# Side-chain replacements in a minibinder against the ribonuclease P protein component

The target was the ribonuclease P protein component from Cryptobacteroides.

Target sequence: MDSRLSKTFTKRERLCGKGAISRLLSKGLSGYAGCIRFTCMPDNGDVCDRILVSVPKKLFRRAVKRNLLKRRIRESFRLQKHCLGDAACSDIMFVYNSKEVKSFNEVYQSIGKALETIRGAGRKSIPDRCSDNCPDAGGTSGDRESD

Starting binder sequence: QEEEELDAEEWAEIFFDLLRMYVNAKEEGDEERVREVRRKIKMLFDIAEDQGVDLSKLYKTKKLPSDYYDNKDYYRALRRVIREILRELQ

Predicted structure:
């Protein structure tokens, strides 16, 4: 729980291990939020939330873009994980789901929406609107089709 | 826990668990669950690729679980599903 207040991101907060990944994919609750697809498994039995971040190679062949988006997702989580409140610690997978390289603001808002949905599914406290406003960071870079 | 990197057997077990869920949802006619499990399988491939694991090759070298009923028809259905998913990942 204290890990949610620190706005840091440590090695302990990285999801790994067969059992955890299998549970997450088999029984986790899935959803979409903006440019992010996510799957969550509450009550992971650990002292902190753990996340796994993926950017599909089929969307971005260049590692530079994938690493950039992964950093934006991790940073967005690090800054907003406090919004999960006092709910039991969760295992969460975030997968980037857009053909465009979205700005930090857009990723930030998508992660915020995902966390609010995850908090609501935990049935703990009234959602707090951890990302209380919709930013308008435009990713109008003229990328390929979005279908 | 960074020393608990998954090995090939563990990757295959996760994949087969999701395939079992997919086929069961198909047999129950639960199309919403079919779509959900399909997306989870694609996520597994993405995760594996990020860790340098090619699940399409693992599938070719591992036998499908024998705990399905009516192994012949079920086995054929699983292989068709695997081919469909692999085609969509390309």
């Amino acid at each position: 729980m204290d890990s949610r207040l620190s706005k840091t991101f440590t090695k302990r907060e990285r999801l790994c291990g067969k059992g955890a990944i299998s549970r997450l994919l088999s029984k986790g609750l899935s959803g979409y939020a903006g440019c992010i697809r996510f799957t969550c498994m509450p009550d992971n039995g650990d002292v902190c939330d753990r996340i796994l971040v993926s950017v599909p190679k089929k969307l971005f062949r260049r590692a530079v873009k994938r690493n950039l988006l992964k950093r934006r997702i991790r940073e967005s989580f690090r800054l907003q994980k406090h919004c999960l409140g006092d709910a039991a610690c969760s295992d969460i997978m975030f997968v980037y789901n857009s053909k465009e390289v979205k700005s930090f603001n857009e990723v930030y808002q998508s992660i915020g929406k995902a966390l609010e949905t995850i908090r609501g599914a935990g049935r703990k406290s009234i959602p707090d609107r951890c990302s209380d406003n919709c930013p308008d960071a435009g990713g109008t870079s003229g990328d390929r089709e979005s279908d | 826990q960074e020393e608990e990197e998954l090995d090939a057997e563990e990757w295959a077990e996760i994949f087969f668990d999701l395939l079992r869920m997919y086929v069961n949802a198909k047999e129950e006619g639960d199309e919403e669950r079919v779509r959900e499990v399909r997306r989870k399988i694609k996520m597994l491939f993405d995760i594996a690729e990020d860790q340098g694991v090619d699940l399409s090759k693992l599938y070719k070298t591992k036998k499908l679980p024998s705990d399905y009923y009516d192994n012949k028809d079920y086995y054929r259905a699983l292989r068709r599903v695997i081919r469909e998913i692999l085609r969509e990942l390309q």

All structures and binding effects described here were computed, and none was measured.

## Helix 1 and the adjoining face of helix 2

In trial 1, p.Glu13Trp + p.Leu18His + p.Asp46Leu was predicted to diminish binding relative to the starting design, which remained the template. Binder Glu13 had formed a salt bridge with target Lys18, while binder Leu18 and Asp46 had rested against target Leu25 and Pro56, respectively. The variant could not be placed reliably on the target, and no single replacement could be blamed.

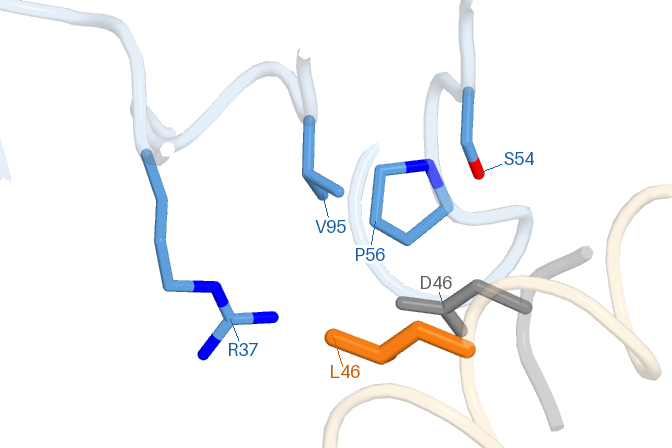
The p.Asp46Leu replacement near target Arg37, Ser54, Pro56 and Val95, with the old side chain gray, the new one orange and target residues blue. Here and below, any dashes link polar atoms that lie close in one sampled model; the text follows the consensus of the predictions, so the two can differ.

Trial 2, p.Leu18Ile, left predicted binding about the same and was not kept. Isoleucine retained the helix 1 contact with target Leu25, suggesting that either hydrophobic isomer suited the site. Binder Trp11 also came against target Ile21, without evident benefit.

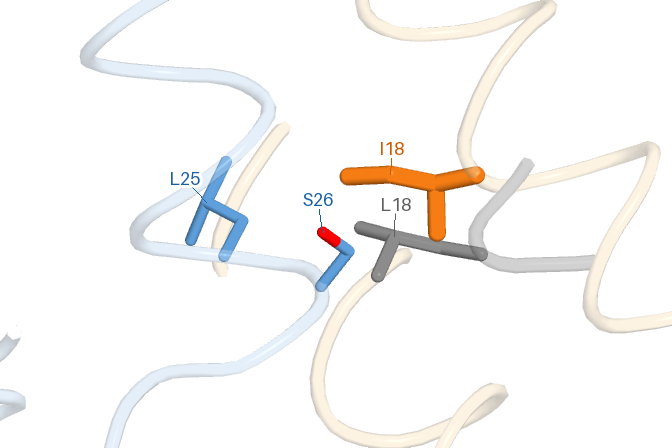
The p.Leu18Ile replacement beside target Leu25 and Ser26.

In trial 3, p.Glu36Ala was expected neither to help nor to hurt, and the template stood. The helix 2 glutamate had only grazed target Gly28, and alanine made no lasting contact, so there was probably little to lose.

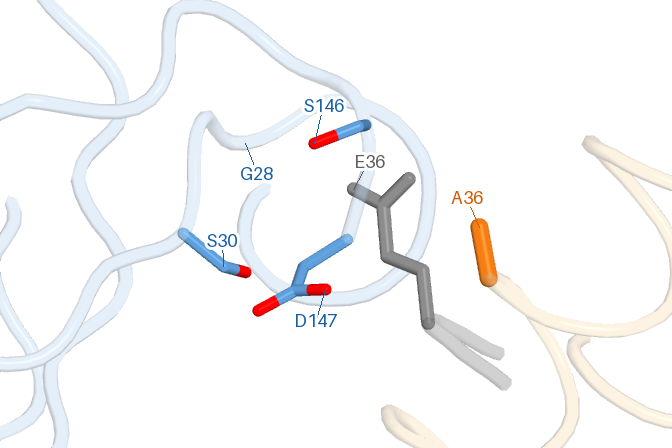
The p.Glu36Ala replacement with target Gly28, Ser30, Ser146 and Asp147.

Trial 4 combined p.Glu10Arg + p.Asp50Ser, which was expected to hurt binding and was discarded. Binder Glu10 had lain against target Lys18, and binder Asp50 had made a hydrogen bond to target Ser54 and a salt bridge with Lys70. No dependable bound arrangement emerged. Both replacements removed negative charge near a target lysine, a plausible cause, although their effects were not separated.

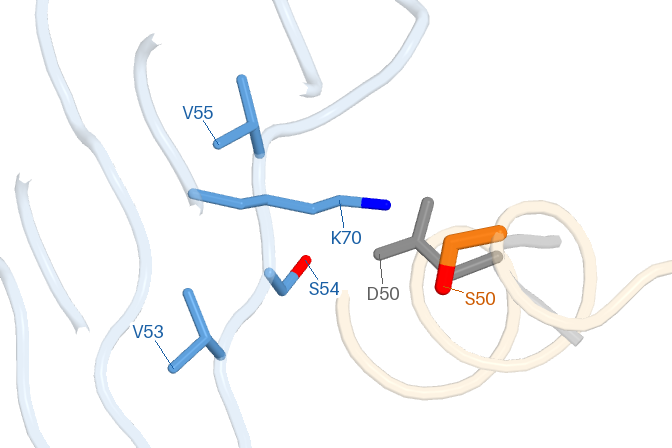
The p.Asp50Ser replacement near target Val53, Ser54, Val55 and Lys70.

For p.Glu13Gln, trial 5 predicted no appreciable change in binding, so the template kept glutamate. The neutral amide gave up the salt bridge and only brushed target Lys18, and binder Asp50 lost its hydrogen bond to target Ser54. Neither interaction appeared essential here.

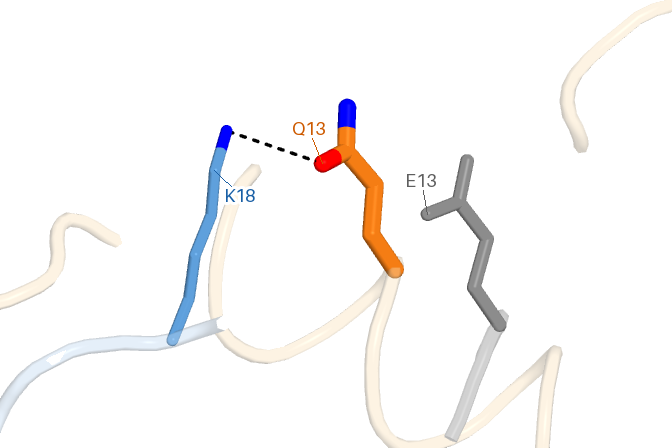
The p.Glu13Gln replacement beside target Lys18.

Trial 6, p.Glu2Asn + p.Trp11Phe + p.Leu44Ala, had little effect on predicted binding and was set aside. Position 2, in the binder's N-terminal loop, lost its contact with target Lys11, and neither aromatic residue at position 11 steadily engaged the target. In helix 2, Ala44 scarcely reached target Leu25, against which leucine had packed. A smaller nonpolar side chain thus seemed tolerable there.

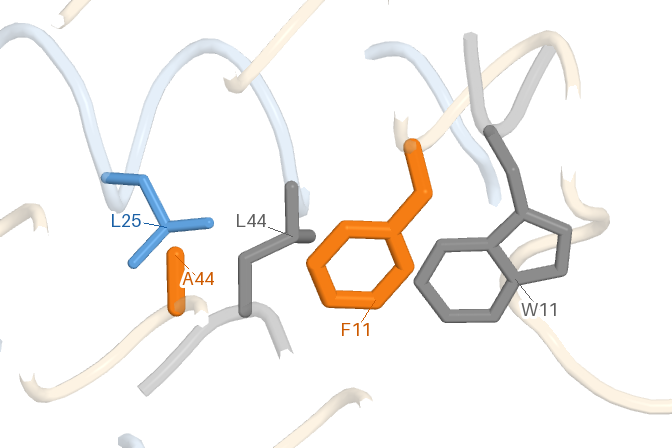
The p.Leu44Ala and p.Trp11Phe replacements, with target Leu25.

## The target's strands and the Lys57 loop, with outlying binder sites

In trial 7, p.Val37Met + p.Glu49Asp was predicted to boost binding, and this variant became the template. Neither valine nor methionine at binder position 37 had a persistent target contact. At position 49 in helix 2, the shorter aspartate still lay against target Lys57 but lacked the glutamate's salt bridge. These contacts did not explain the gain, which belonged to the pair jointly.

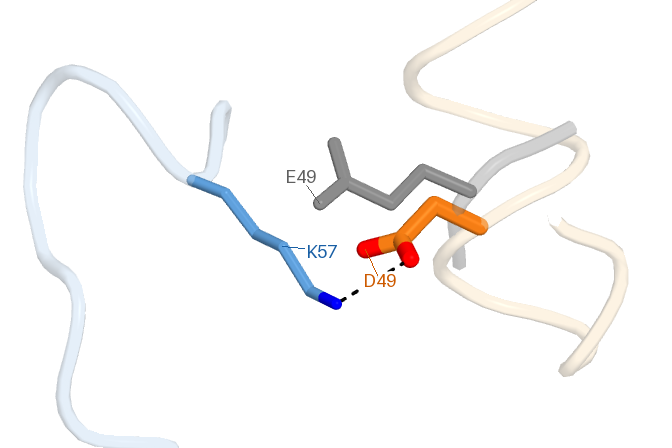
The p.Glu49Asp replacement beside target Lys57.

Trial 8, p.Leu18Val + p.Arg33His, left expected binding near that of the new template and was not adopted. Binder Val18 still met target Leu25, whereas His33 lost the arginine's faint contact with target Ser26. Binder Asp50 gained a hydrogen bond to the target's Val55 backbone and a salt bridge with Arg66, while binder Leu6 and Arg39 lost contacts with target Gly17 and Arg37, respectively. Binder Lys42 no longer sat near the like-charged target Lys58. These shifts may have offset one another.

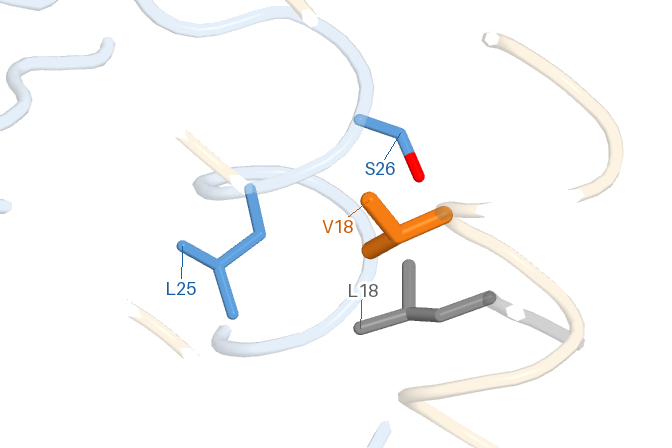
The p.Leu18Val replacement beside target Leu25 and Ser26.

The replacement in trial 9, p.Ile47Val, was expected to help binding and entered the template. This helix 2 residue faced the target's strands, where valine kept the contacts with Leu52 and Met93 and added one with Ser54. Binder Asp50 gained a hydrogen bond to the target's Val55 backbone, binder Trp11 met target Ile21, and binder Lys42 moved away from target Lys58. Removing a methyl group may have let the helix settle more snugly. The secondary changes had also appeared in neutral trials, so they were unlikely to be the whole explanation.

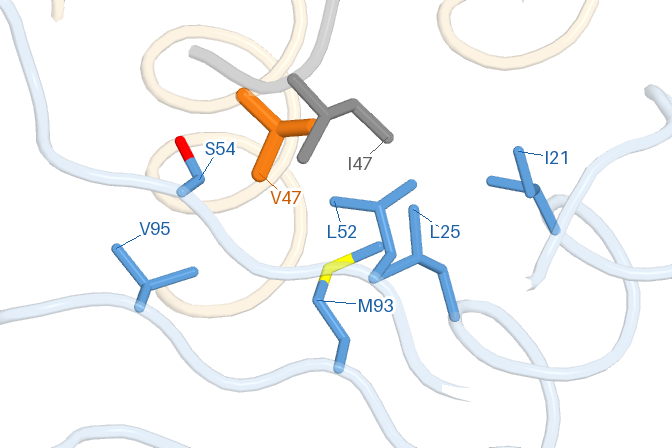
The p.Ile47Val replacement among target Ile21, Leu25, Leu52, Ser54, Met93 and Val95.

Trial 10, p.Glu2His + p.Trp11Leu + p.Asp49Glu, was predicted to diminish binding and was dropped. Binder position 2 remained out of contact, and Leu11 lost the tryptophan's packing on target Ile21. Asp49 had rested against target Lys57 and hydrogen-bonded to it through its own backbone, whereas Glu49 lay against target Lys58. Binder Asp50 exchanged its hydrogen bond to target Val55 for packing, binder Asp46 reached target Val95, and binder Leu6 left target Lys18. Together with trial 7, this suggested that the shorter acid fitted this loop better, although neither trial isolated it.

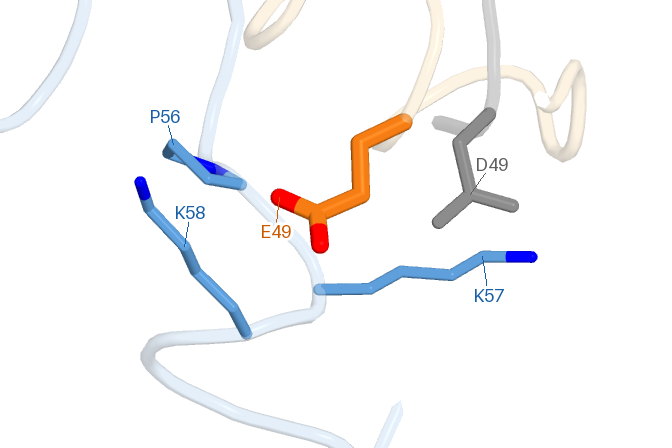
The p.Asp49Glu replacement near target Pro56, Lys57 and Lys58.

In trial 11, p.Glu4Asp + p.Trp11Tyr + p.Arg39Gly was predicted to boost binding, and all three were carried forward. Binder Asp4 brushed target Lys11 as well as Cys16, which glutamate had grazed. Tyr11 lost the contact with target Ile21, and binder position 39 traded a marginal contact with target Tyr32 for one with Arg37. Binder Asp49 now hydrogen-bonded to the backbone of target Lys57 instead of using its own backbone, and binder Asp17 lost a hydrogen bond to target Ser22. Removing an arginine near a basic surface may have eased repulsion, but the contacts singled out no cause.

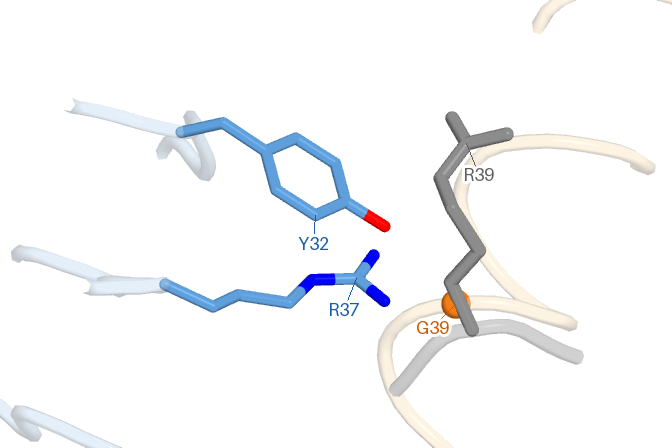
The p.Arg39Gly replacement near target Tyr32 and Arg37.

## The binder's loops and the patch around target Leu25

Trial 12, p.Glu2His + p.Lys40Ala, barely altered predicted binding, and the template was retained. Binder position 2 had no steady contact before or after. In helix 2, Lys40 had hydrogen-bonded to the backbone of target Leu25 and Gly28, and alanine preserved only the packing on Leu25. Such bonds compete with water, which could explain their small apparent value.

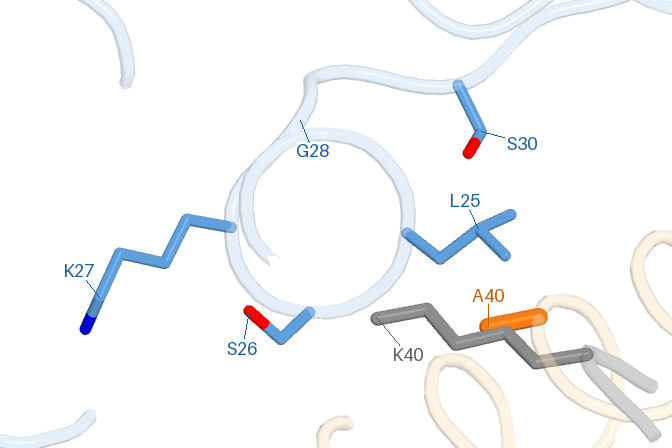
The p.Lys40Ala replacement near target Leu25, Ser26, Lys27, Gly28 and Ser30.

Tested alone in trial 13, p.Glu2His was expected to make no real difference and was not kept. Neither side chain engaged the target, which made it unlikely that this replacement had masked a cost of p.Lys40Ala.

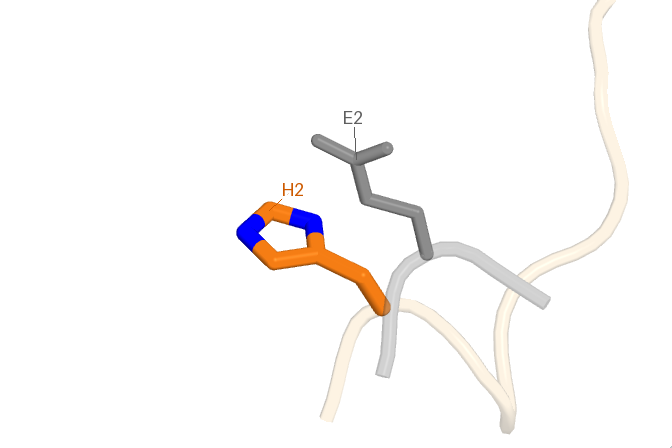
The p.Glu2His replacement, with no target residue near enough to be drawn.

In trial 14, p.Glu2His + p.Lys40Ala + p.Leu55Ala was expected to hurt binding, leaving the template in place. Positions 2 and 40 behaved as in trial 12, so the comparison implicated p.Leu55Ala, at least in this background. Neither leucine nor alanine at this binder loop position steadily contacted the target. The leucine may instead have supported the binder's own fold.

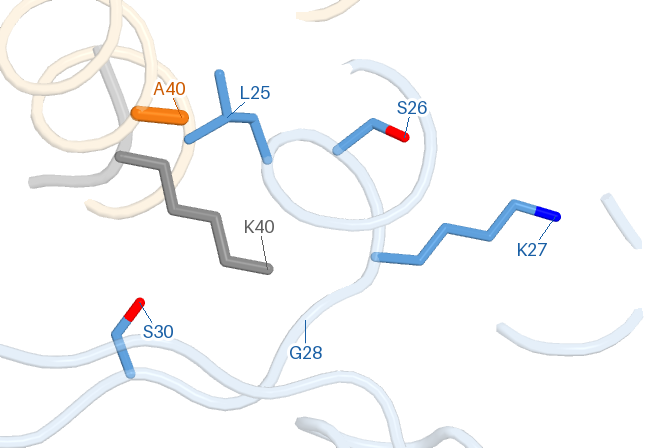
The p.Lys40Ala replacement with target Leu25, Ser26, Lys27, Gly28 and Ser30.

Predicted binding held roughly level with p.Lys26Arg + p.Lys40Ala in trial 15, and neither was adopted. Binder position 26, in helix 1, kept its positive charge and stayed clear of the target. Ala40 again packed on target Leu25 without the lysine's hydrogen bonds.

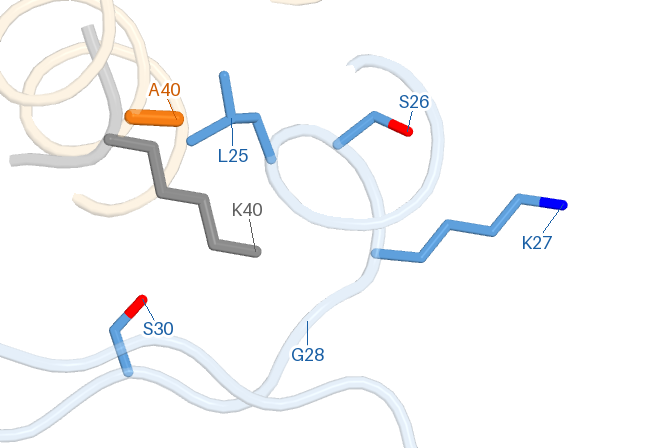
The p.Lys40Ala replacement beside the target segment from Leu25 to Gly28, and Ser30.

Trial 16, p.Leu44Arg, was predicted to diminish binding sharply and was rejected. Binder Leu44 had packed against target Leu25, and with arginine no credible complex was obtained. Because alanine had been tolerated in trial 6, the likely problem was a long, charged side chain at a hydrophobic site, more than the loss of leucine itself.

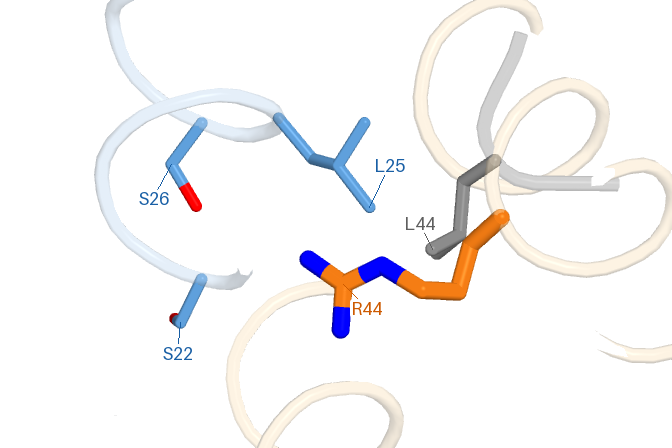
The p.Leu44Arg replacement near target Ser22, Leu25 and Ser26.

## The interface as a whole

The best design came from trial 11 and carried p.Glu4Asp + p.Trp11Tyr + p.Val37Met + p.Arg39Gly + p.Ile47Val + p.Glu49Asp. It was predicted to bind far better than the starting design, with a confidently modelled interface.

Final binder sequence: QEEDELDAEEYAEIFFDLLRMYVNAKEEGDEERVREMRGKIKMLFDVADDQGVDLSKLYKTKKLPSDYYDNKDYYRALRRVIREILRELQ

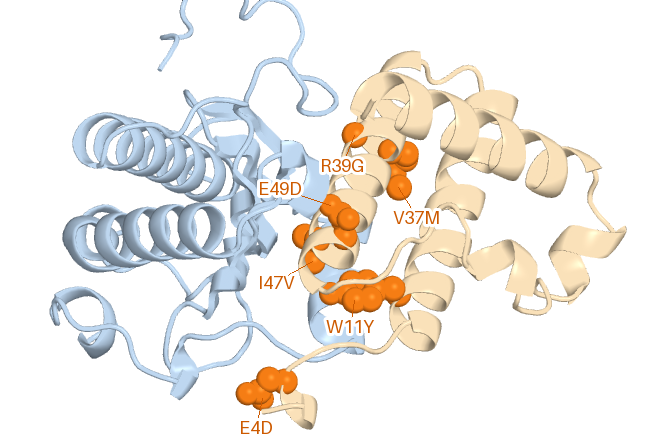
The final complex, with the target pale blue, the binder pale orange and side chains differing from the start shown as orange spheres.

The predictions favored a nonpolar center. Binder Ile14 lay against target Ile21, binder Leu18 and Leu44 against target Leu25, and binder Met43 and Val47 against the strands around target Met93. Position 47 preferred valine to isoleucine, position 18 accepted leucine, isoleucine or valine, and position 44 tolerated alanine.

Around this center, the models favored acidic side chains facing the target's lysines: binder Glu10 and Glu13 at target Lys18, Asp46 at Lys58, Asp49 at the Lys57 loop, and Asp50 at Ser54, Val55 and Lys70. The Glu13 salt bridge and the Lys40 hydrogen bonds each appeared dispensable. The changes to avoid were arginine at binder position 44, removing the acids at positions 10 and 50 together, and probably shortening binder Leu55, despite its lack of steady target contact.